# Substitutions in a minibinder against ribose 5-phosphate isomerase B

The target was ribose 5-phosphate isomerase B: MNNNAIAIASDHGAFDLKEKLKERLKKLGYETVDMGTHSAESVDYPDFAIKVAKAVGDKTYQRGILLCGTGIGMSIAANKISGVRAAIVYDNYTAKMSRMHNNCNILVLGGRTTGEETAYDILETWLNTPYEGGRHDKRINKISELDSSRINSSASEENPKGPGSKTAGEDSK

Starting minibinder: QFKYKPESDSVEDMMGYLNKALNALGVSGEAFQITNAEFYSKAKKMPKKDRKKLGKELDDIVKKYQ

The two are predicted to dock like this:
């Protein structure tokens, strides 16, 4: 509906930080769509990473935020979804670079490794730093083509043909 | 009774007013993001008195179109 809204999710270990970031986002003029978790009860983080990643990957929302203990697992899971560029950010410099150079569309924070005030600074920097475009597009396009390559390699049952097979060779010439 | 305080002129507060104004005007998607980022860059270089004035103008836009 409102693709300016920020999709956000956390596991239970980063639940409190997620709630604080939602409050900060509201002050910055953003609506949030909280995709879970909704309490401190133990949960499986990939479920929430995938919900946010799908919504960002299909452009229902322009950007999302994921939080867990270190952010590592969330980042790995989210990056399996086509169109997602998730990055663990741990200071203002990595927040800035993730936007300027990598067109990061999902901010990933480690709740155990990131202090509250640092997270606020990261959030502001990340939200307000533009992608530079230009020569960075070539690198981003190479990454994006991996998504297309997976799709174009056909259904899983056909993938065993290997490189240079007659069928694949004709398409790949 | 607690109301907008124009002397709150931080870049953070200005970006809040801008984003609310952009939403009220129906600006969305990439246009929202680009406008937001360009404005932030300029707001950081802007003297505080100019930020106060612009923040008030943005707040007026939000009120008009809500």
């Amino acid at each position: 509906m409102n693709n300016n809204a920020i999709a956000i999710a956390s596991d239970h270990g980063a639940f409190d930080l997620k709630e604080k970031l939602k409050e900060r986002l509201k002050k910055l003029g953003y609506e949030t769509v909280d995709m879970g978790t909704h309490s401190a009860e133990s949960v499986d983080y990939p479920d929430f990473a995938i919900k946010v990643a799908k919504a960002v990957g299909d452009k229902t929302y322009q950007r999302g935020i994921l939080l867990c203990g270190t952010g590592i697992g969330m980042s790995i899971a989210a990056n399996k979804i086509s169109g997602v560029r998730a990055a663990i950010v741990y200071d203002n410099y990595t927040a800035k670079m993730s936007r300027m150079h990598n067109n990061c569309n999902i901010l990933v924070l480690g709740g155990r490794t990131t202090g509250e005030e640092t997270a606020y600074d990261i959030l502001e920097t990340w939200l307000n730093t533009p992608y530079e475009g230009g020569r960075h597009d070539k690198r981003i396009n190479k990454i994006s083509e991996l998504d297309s390559s997976r799709i174009n390699s056909s259904a899983s049952e056909e993938n065993p043909k290997g490189p240079g097979s007659k069928t694949a060779g004709e398409d790949s010439k | 009774q607690f109301k907008y305080k124009p002397e709150s002129d931080s870049v953070e507060d200005m970006m809040g007013y801008l984003n609310k104004a952009l939403n009220a005007l129906g600006v969305s998607g990439e246009a929202f993001q680009i406008t937001n980022a360009e404005f932030y860059s300029k707001a950081k270089k802007m003297p505080k008195k100019d930020r106060k004035k612009l923040g008030k103008e943005l707040d007026d836009i939000v009120k008009k179109y809500q």

All structures and outcomes described here were computed, and none was measured.

Round 1. The substitutions M15F/F32Y enlarged a side chain on each of the binder's first two helices. Met15 had grazed target Leu28 and Asn128, while Phe32 had rested against target Asn4 and Tyr30. By the model, the variant was less likely to bind, and the starting design was kept. No reliable pose emerged. The added ring or hydroxyl may have crowded the interface.

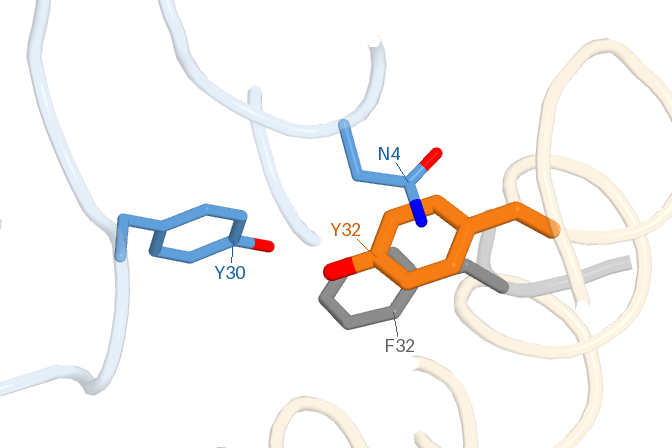
F32Y, with the old side chain in gray, the new one in orange, and target Asn4 and Tyr30 in blue. Dashes in these pictures mark polar contacts in a single prediction; a bond that most other predictions lack is treated as absent in the text.

Round 2. In P6D/E12I/A37S, binder Pro6 had no consistent target contact to lose. Glu12, in helix 1, had formed a salt bridge with target Arg24 but lay near the like-charged Glu124, and Ala37, in helix 2, had touched target Pro130. The model rated this variant more likely to bind, making it the best design so far. Ile12 lay against target Lys27 and Leu28, while Ser37 kept the Pro130 contact and hydrogen-bonded to the backbone of target Asn128. Nonpolar packing, relief of repulsion and the new bond plausibly outweighed the lost salt bridge, although their effects were not separated.

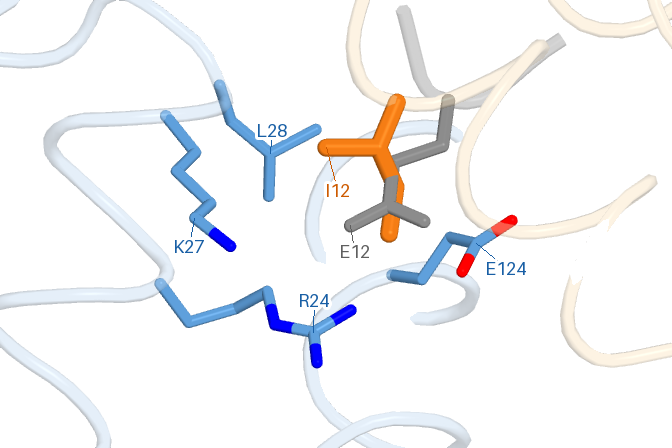
E12I beside target Arg24, Lys27, Leu28 and Glu124.

Round 3. I12V/N36S shortened binder Ile12, which had packed against target Lys27 and Leu28, and Asn36 in helix 2, which by then only brushed target Tyr30 and Asn128. Binding became more likely in the model, and both substitutions were carried forward. Val12 and Ser36 kept those contacts, and binder Ser37 gained packing against Asn128. The smaller side chains may have let helix 2 settle closer.

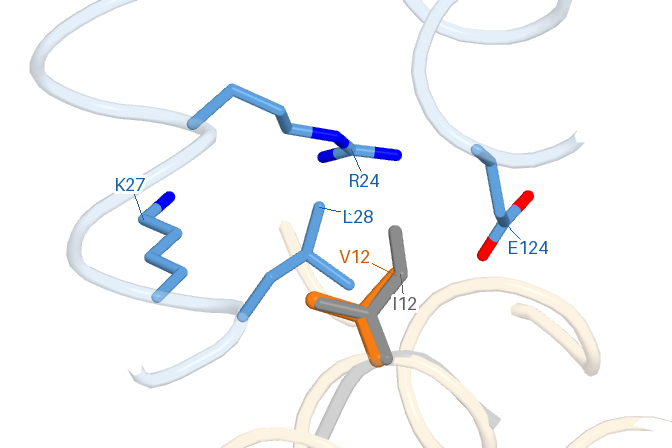
I12V with target Arg24, Lys27, Leu28 and Glu124.

Round 4. V12A/M15D/S37K altered both interface helices. Binder Val12 had contacted target Lys27 and Leu28, Met15 had grazed target Leu28 and Asn128, and Ser37 had bonded to the Asn128 backbone. The variant was far less likely to bind, by the model, and was discarded. It had no dependable pose, but reduced packing, a charge near Leu28 and loss of the serine hydroxyl were all possible causes.

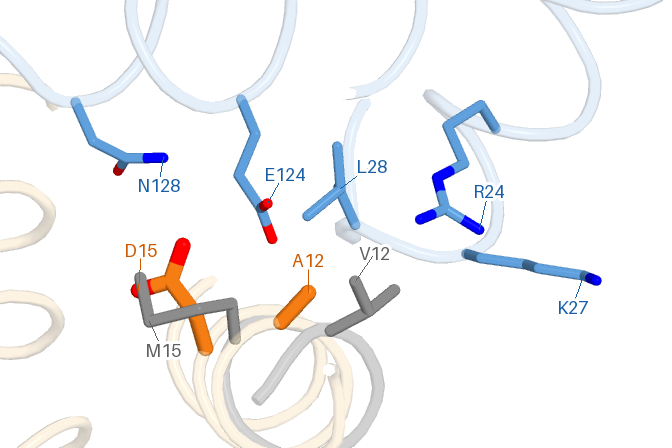
V12A/M15D overlaid on the earlier pose, near target Lys27, Leu28 and Asn128.

Round 5. S8K/V12E/S28Y replaced binder Val12, which sat against target Lys27 and Leu28, and two peripheral serines. Ser8 in helix 1 had skimmed target Arg24 and Glu124, and Ser28 in the loop had skimmed target Asn3 and Asn4. The model judged binding far less likely, so the round 3 design stood. The variant could not be placed with confidence. Glutamate may have been a poor match for the nonpolar contact that valine made.

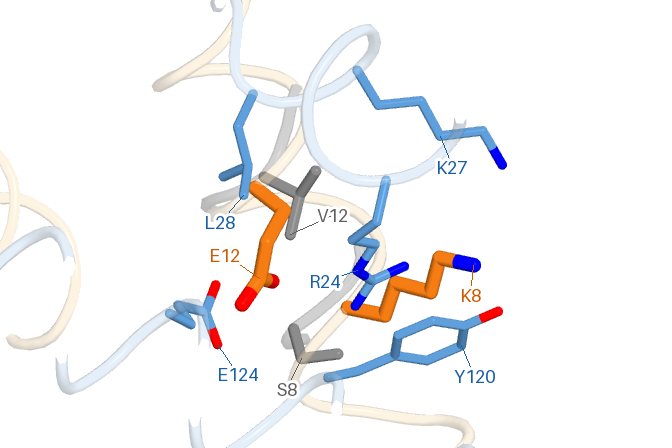
V12E/S8K overlaid on the earlier pose, near target Arg24, Lys27, Leu28 and Glu124.

Round 6. Before S8R/Q33E/S36Y, binder Gln33 in helix 2 had leaned on target Arg63. Ser8 had lightly touched target Arg24 and Glu124, and Ser36 target Tyr30 and Asn128. This combination was predicted to be much less likely to bind and was dropped. Its pose was uncertain. Glu33 might have paired with Arg63, but any such benefit could have been outweighed by tyrosine's bulk at position 36 or by repulsion between binder Arg8 and target Arg24.

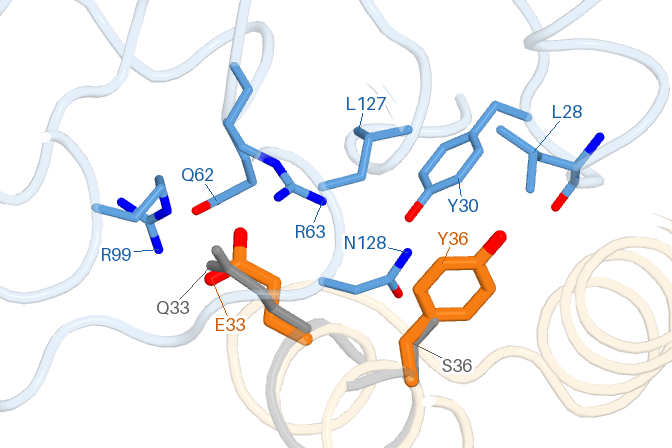
Q33E/S36Y overlaid on the earlier pose, among target Tyr30, Arg63, Arg99 and Asn128.

Round 7. M15I/G16D/F32V changed binder Phe32, which covered target Asn4 and Tyr30, and two helix 1 residues. Met15 had made glancing contact with target Leu28 and Asn128, and Gly16 with target Lys27 through Gly29. The modelled likelihood of binding fell sharply, and none of the substitutions was kept. No trustworthy pose resulted. Aspartate may not have fitted where glycine faced the target, and valine probably lacked the reach of the aromatic ring.

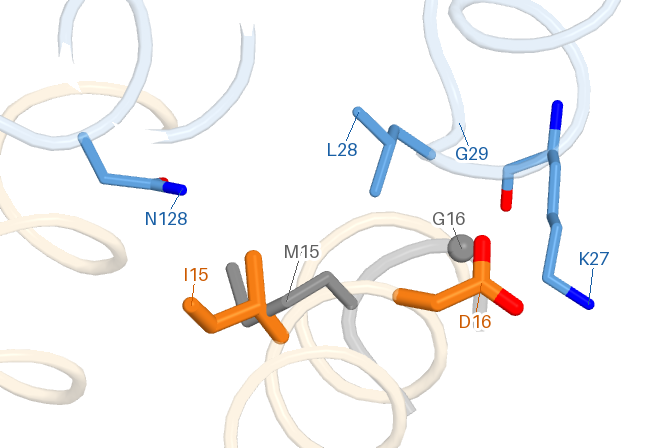
G16D/M15I opposite target Lys27, Leu28, Gly29 and Asn128.

Round 8. F32L/Q33N/S37T made conservative changes along binder helix 2, where Phe32 had met target Asn4 and Tyr30, Gln33 target Arg63, and Ser37 target Asn128 and Pro130. The variant came out far less likely to bind in the model and was set aside. Its contacts could not be assigned. Each residue kept its broad chemical class, suggesting that length or shape mattered at one or more of these sites.

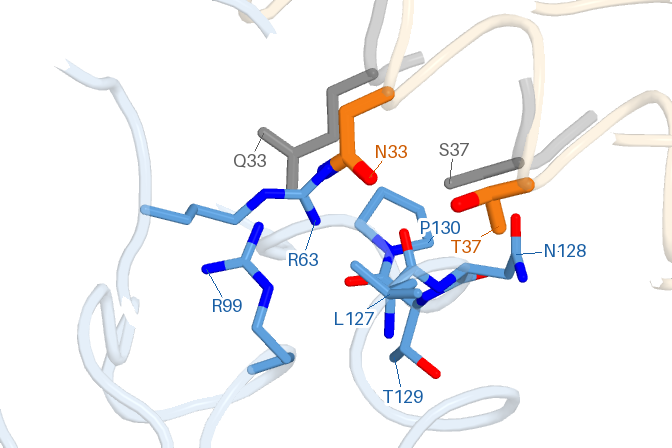
S37T/Q33N overlaid on the earlier pose, with target Arg63, Arg99, Asn128 and Pro130.

Round 9. V11F/S37A involved binder Val11, a helix 1 residue without a stable target contact, and Ser37, which hydrogen-bonded to the backbone of target Asn128. By the model, binding was much less likely, and the best design so far was unchanged. No pose was well defined. Alanine could not make the side-chain hydrogen bond, but the starting design had docked with Ala37, so Phe11 may also have disturbed the binder's own packing.

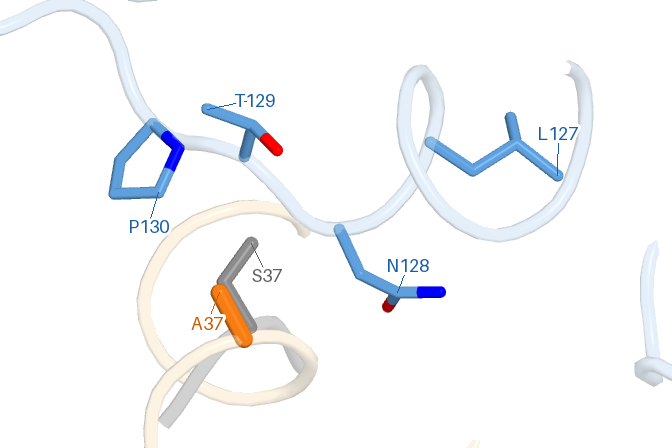
S37A overlaid on the earlier pose, beside target Leu127 through Pro130.

Round 10. N23R/V27I/F32L changed binder residues surrounding target Asn4. Asn23 in helix 1 and the backbone of loop residue Val27 had hydrogen-bonded to it, while Phe32 had packed against it and target Tyr30. The model found the variant far less likely to bind, and it was not retained. With no reliable pose, the cause was uncertain, but a long arginine and the loss of the ring may have distorted the fit around Asn4.

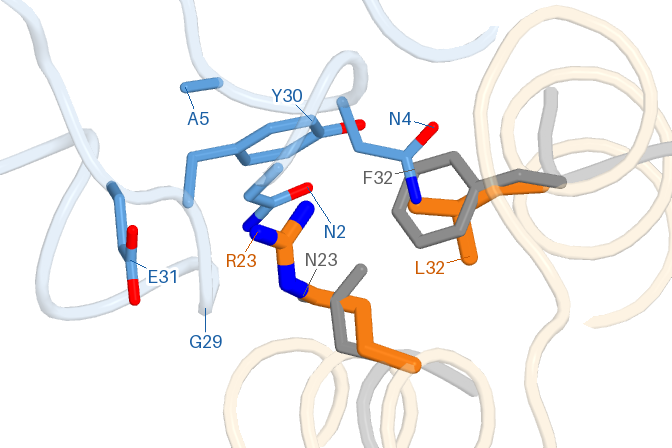
N23R/F32L overlaid on the earlier pose, around target Asn4, Gly29 and Tyr30.

Round 11. D9I/F32V/Q33R replaced binder Asp9 in helix 1, which scarcely reached target Arg24, along with Phe32 on target Asn4 and Tyr30, and Gln33 on target Arg63. Predicted binding was far less likely, leaving the round 3 design in place. Ile9 made no lasting contact, and Val32 only grazed Asn4. Arg33 lay against the like-charged target Arg63 and Arg99. Binder Asn19 gained a hydrogen bond to Tyr30, but binder Asn23 lost its bond to Asn4. Repulsion and a looser fit around Asn4 probably both contributed.

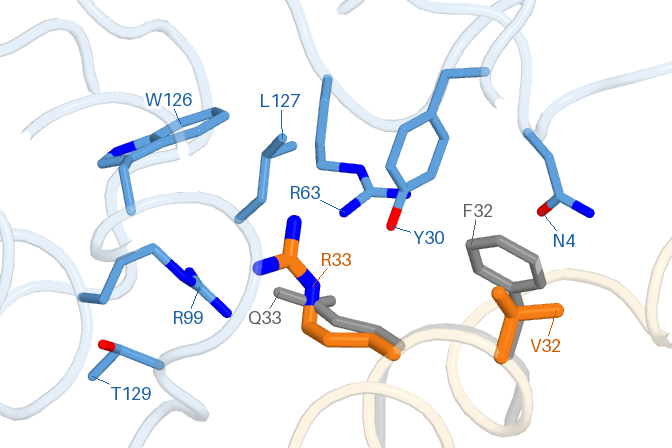
Q33R/F32V with target Asn4, Tyr30, Arg63 and Arg99.

Round 12. K5Q/S28I changed binder Lys5 in helix 1, which had no persistent target contact, and loop residue Ser28, which brushed target Asn3 and Asn4. The variant was more likely to bind, by the model, and became the best design so far. Gln5 still lacked a steady partner, and Ile28 made the same faint contacts as serine. The contacts therefore did not explain the gain.

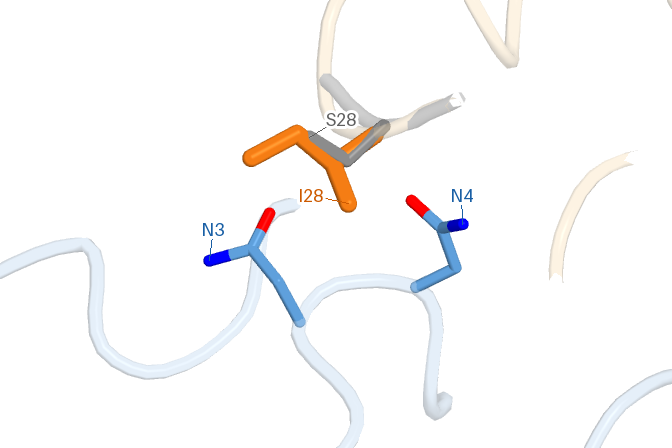
S28I next to target Asn3 and Asn4.

Round 13. S36P/Y40R lay in binder helix 2. Ser36 had lightly touched target Tyr30 and Asn128, whereas Tyr40 had hydrogen-bonded to target Glu124 and packed against it and Asn128. The model made this variant far less likely to bind than the round 12 design, which was kept. No confident placement was found. Proline may have disrupted the helix, and arginine, although opposite in charge to Glu124, may not have replaced the ring's packing.

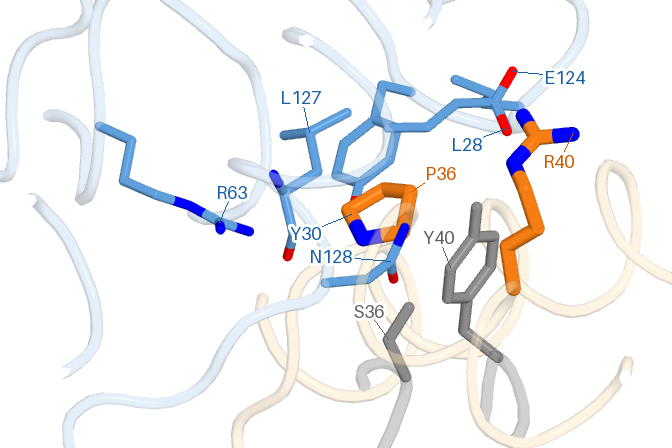
Y40R/S36P overlaid on the earlier pose, near target Tyr30, Glu124 and Asn128.

Round 14. Q33R/Y40H exchanged binder Gln33, which rested on target Arg63, and Tyr40, which engaged target Glu124 and Asn128. The computed likelihood of binding dropped steeply, and the pair was rejected. The pose was unresolved. Arg33 may again have met the repulsion seen in round 11, and the shorter histidine may have fallen short of Glu124.

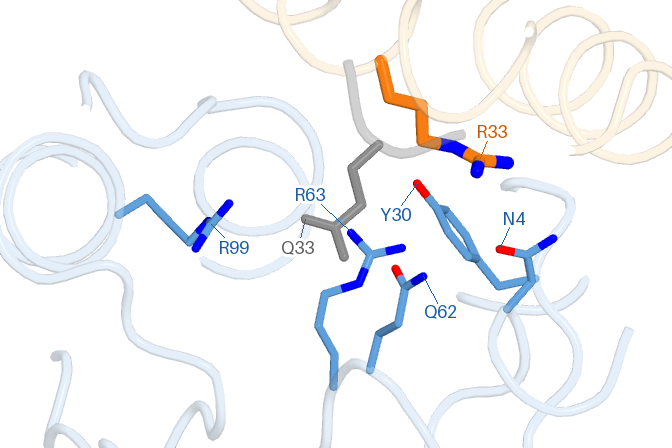
Q33R near target Gln62, Arg63 and Arg99.

Round 15. F32S/S37F swapped two side chains on binder helix 2. Phe32 had packed against target Asn4 and Tyr30, and Ser37 had bonded to the backbone of target Asn128 beside Pro130. The result was much less likely to bind, according to the model, and was not adopted. Ser32 kept only a marginal contact with Asn4. Phe37 spread over target Asn128, Thr129 and Pro130 but made no hydrogen bond. The new packing apparently could not offset these losses.

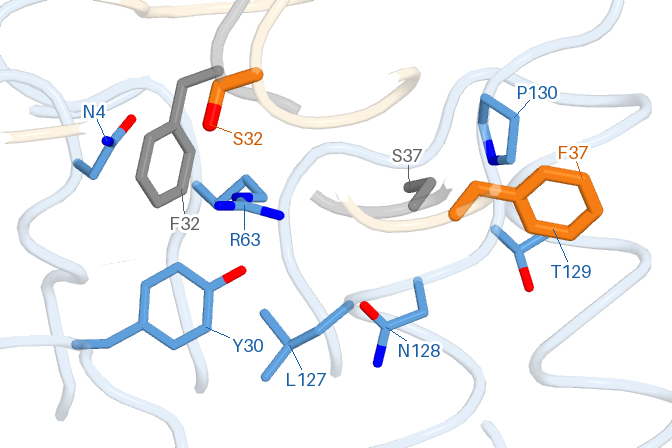
S37F/F32S with target Asn4, Tyr30, Asn128, Thr129 and Pro130.

Round 16. S8D/V12E/S36V altered binder Ser8, at the fringe of target Arg24, Val12, against target Lys27 and Leu28, and Ser36, which grazed target Tyr30 and Asn128. Binding was far less likely in the model, so the round 12 design remained. There was no dependable pose. The acidic side chains could have attracted Arg24, but may also have repelled target Glu124, while valine's packing was probably lost.

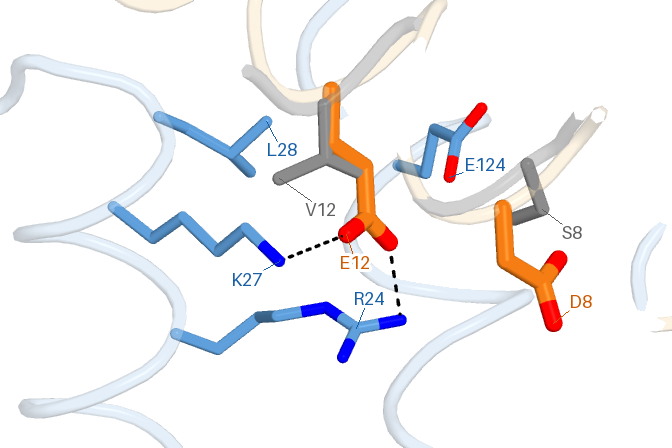
V12E/S8D facing target Arg24, Lys27, Leu28 and Glu124.

Round 17. V12K/V27T replaced two binder valines. Val12 had contacted target Lys27 and Leu28, and the Val27 backbone had hydrogen-bonded to target Asn4. The model ranked the variant far less likely to bind, and it was discarded. Its placement was unreliable. Lys12 may have been repelled by target Arg24 and Lys27. Threonine could in principle keep the backbone bond, but might have shifted the loop.

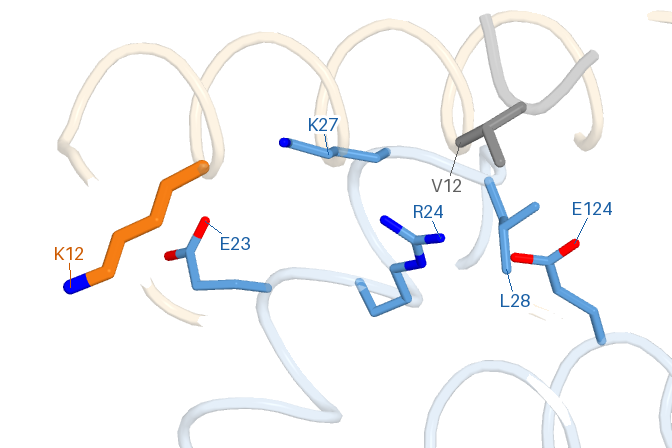
V12K overlaid on the earlier pose, beside target Arg24, Lys27 and Leu28.

The best design overall came from round 12 and carried K5Q/P6D/E12V/S28I/N36S/S37 as its distinguishing residues, the last arising from A37S. By the model, it was far more likely to bind than the starting design, and its interface was predicted with confidence.

Final sequence: QFKYQDESDSVVDMMGYLNKALNALGVIGEAFQITSSEFYSKAKKMPKKDRKKLGKELDDIVKKYQ

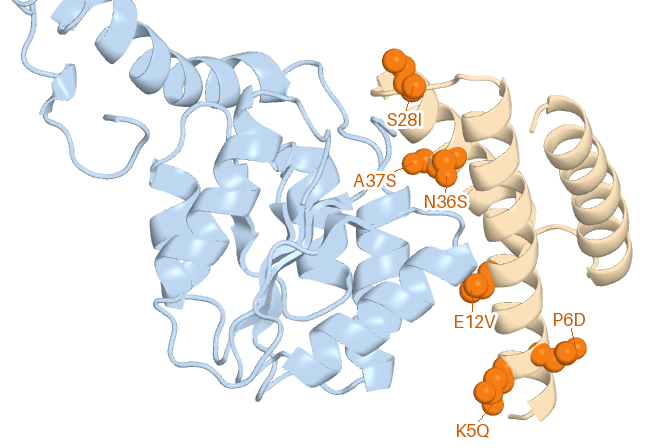
The final complex, with the target in pale blue, the binder in pale orange and side chains that differ from the start as orange spheres.

On binder helix 1, the predictions favored a medium-sized nonpolar residue at position 12, such as valine, against target Lys27 and Leu28. Binder Asn19 hydrogen-bonded to the Leu28 backbone and Lys20 touched target Gly29, although neither was varied. Target Asn4 was held by hydrogen bonds from binder Asn23 and the backbones of binder Val27 and Gly29. On helix 2, the favored residues were aromatic Phe32 against target Asn4 and Tyr30, neutral Gln33 against target Arg63, and a small serine at position 36. Hydroxyl-bearing Ser37 and Tyr40 bonded to the target's Asn128 backbone and to its Glu124, respectively.

The predictions disfavored variants with a charge at binder position 12, aspartate at 15 or 16, arginine at 33, proline or bulky residues at 36, or any tested replacement of Phe32, Ser37 or Tyr40. Because every round combined substitutions, these preferences were inferred from the overall pattern and were not isolated effects.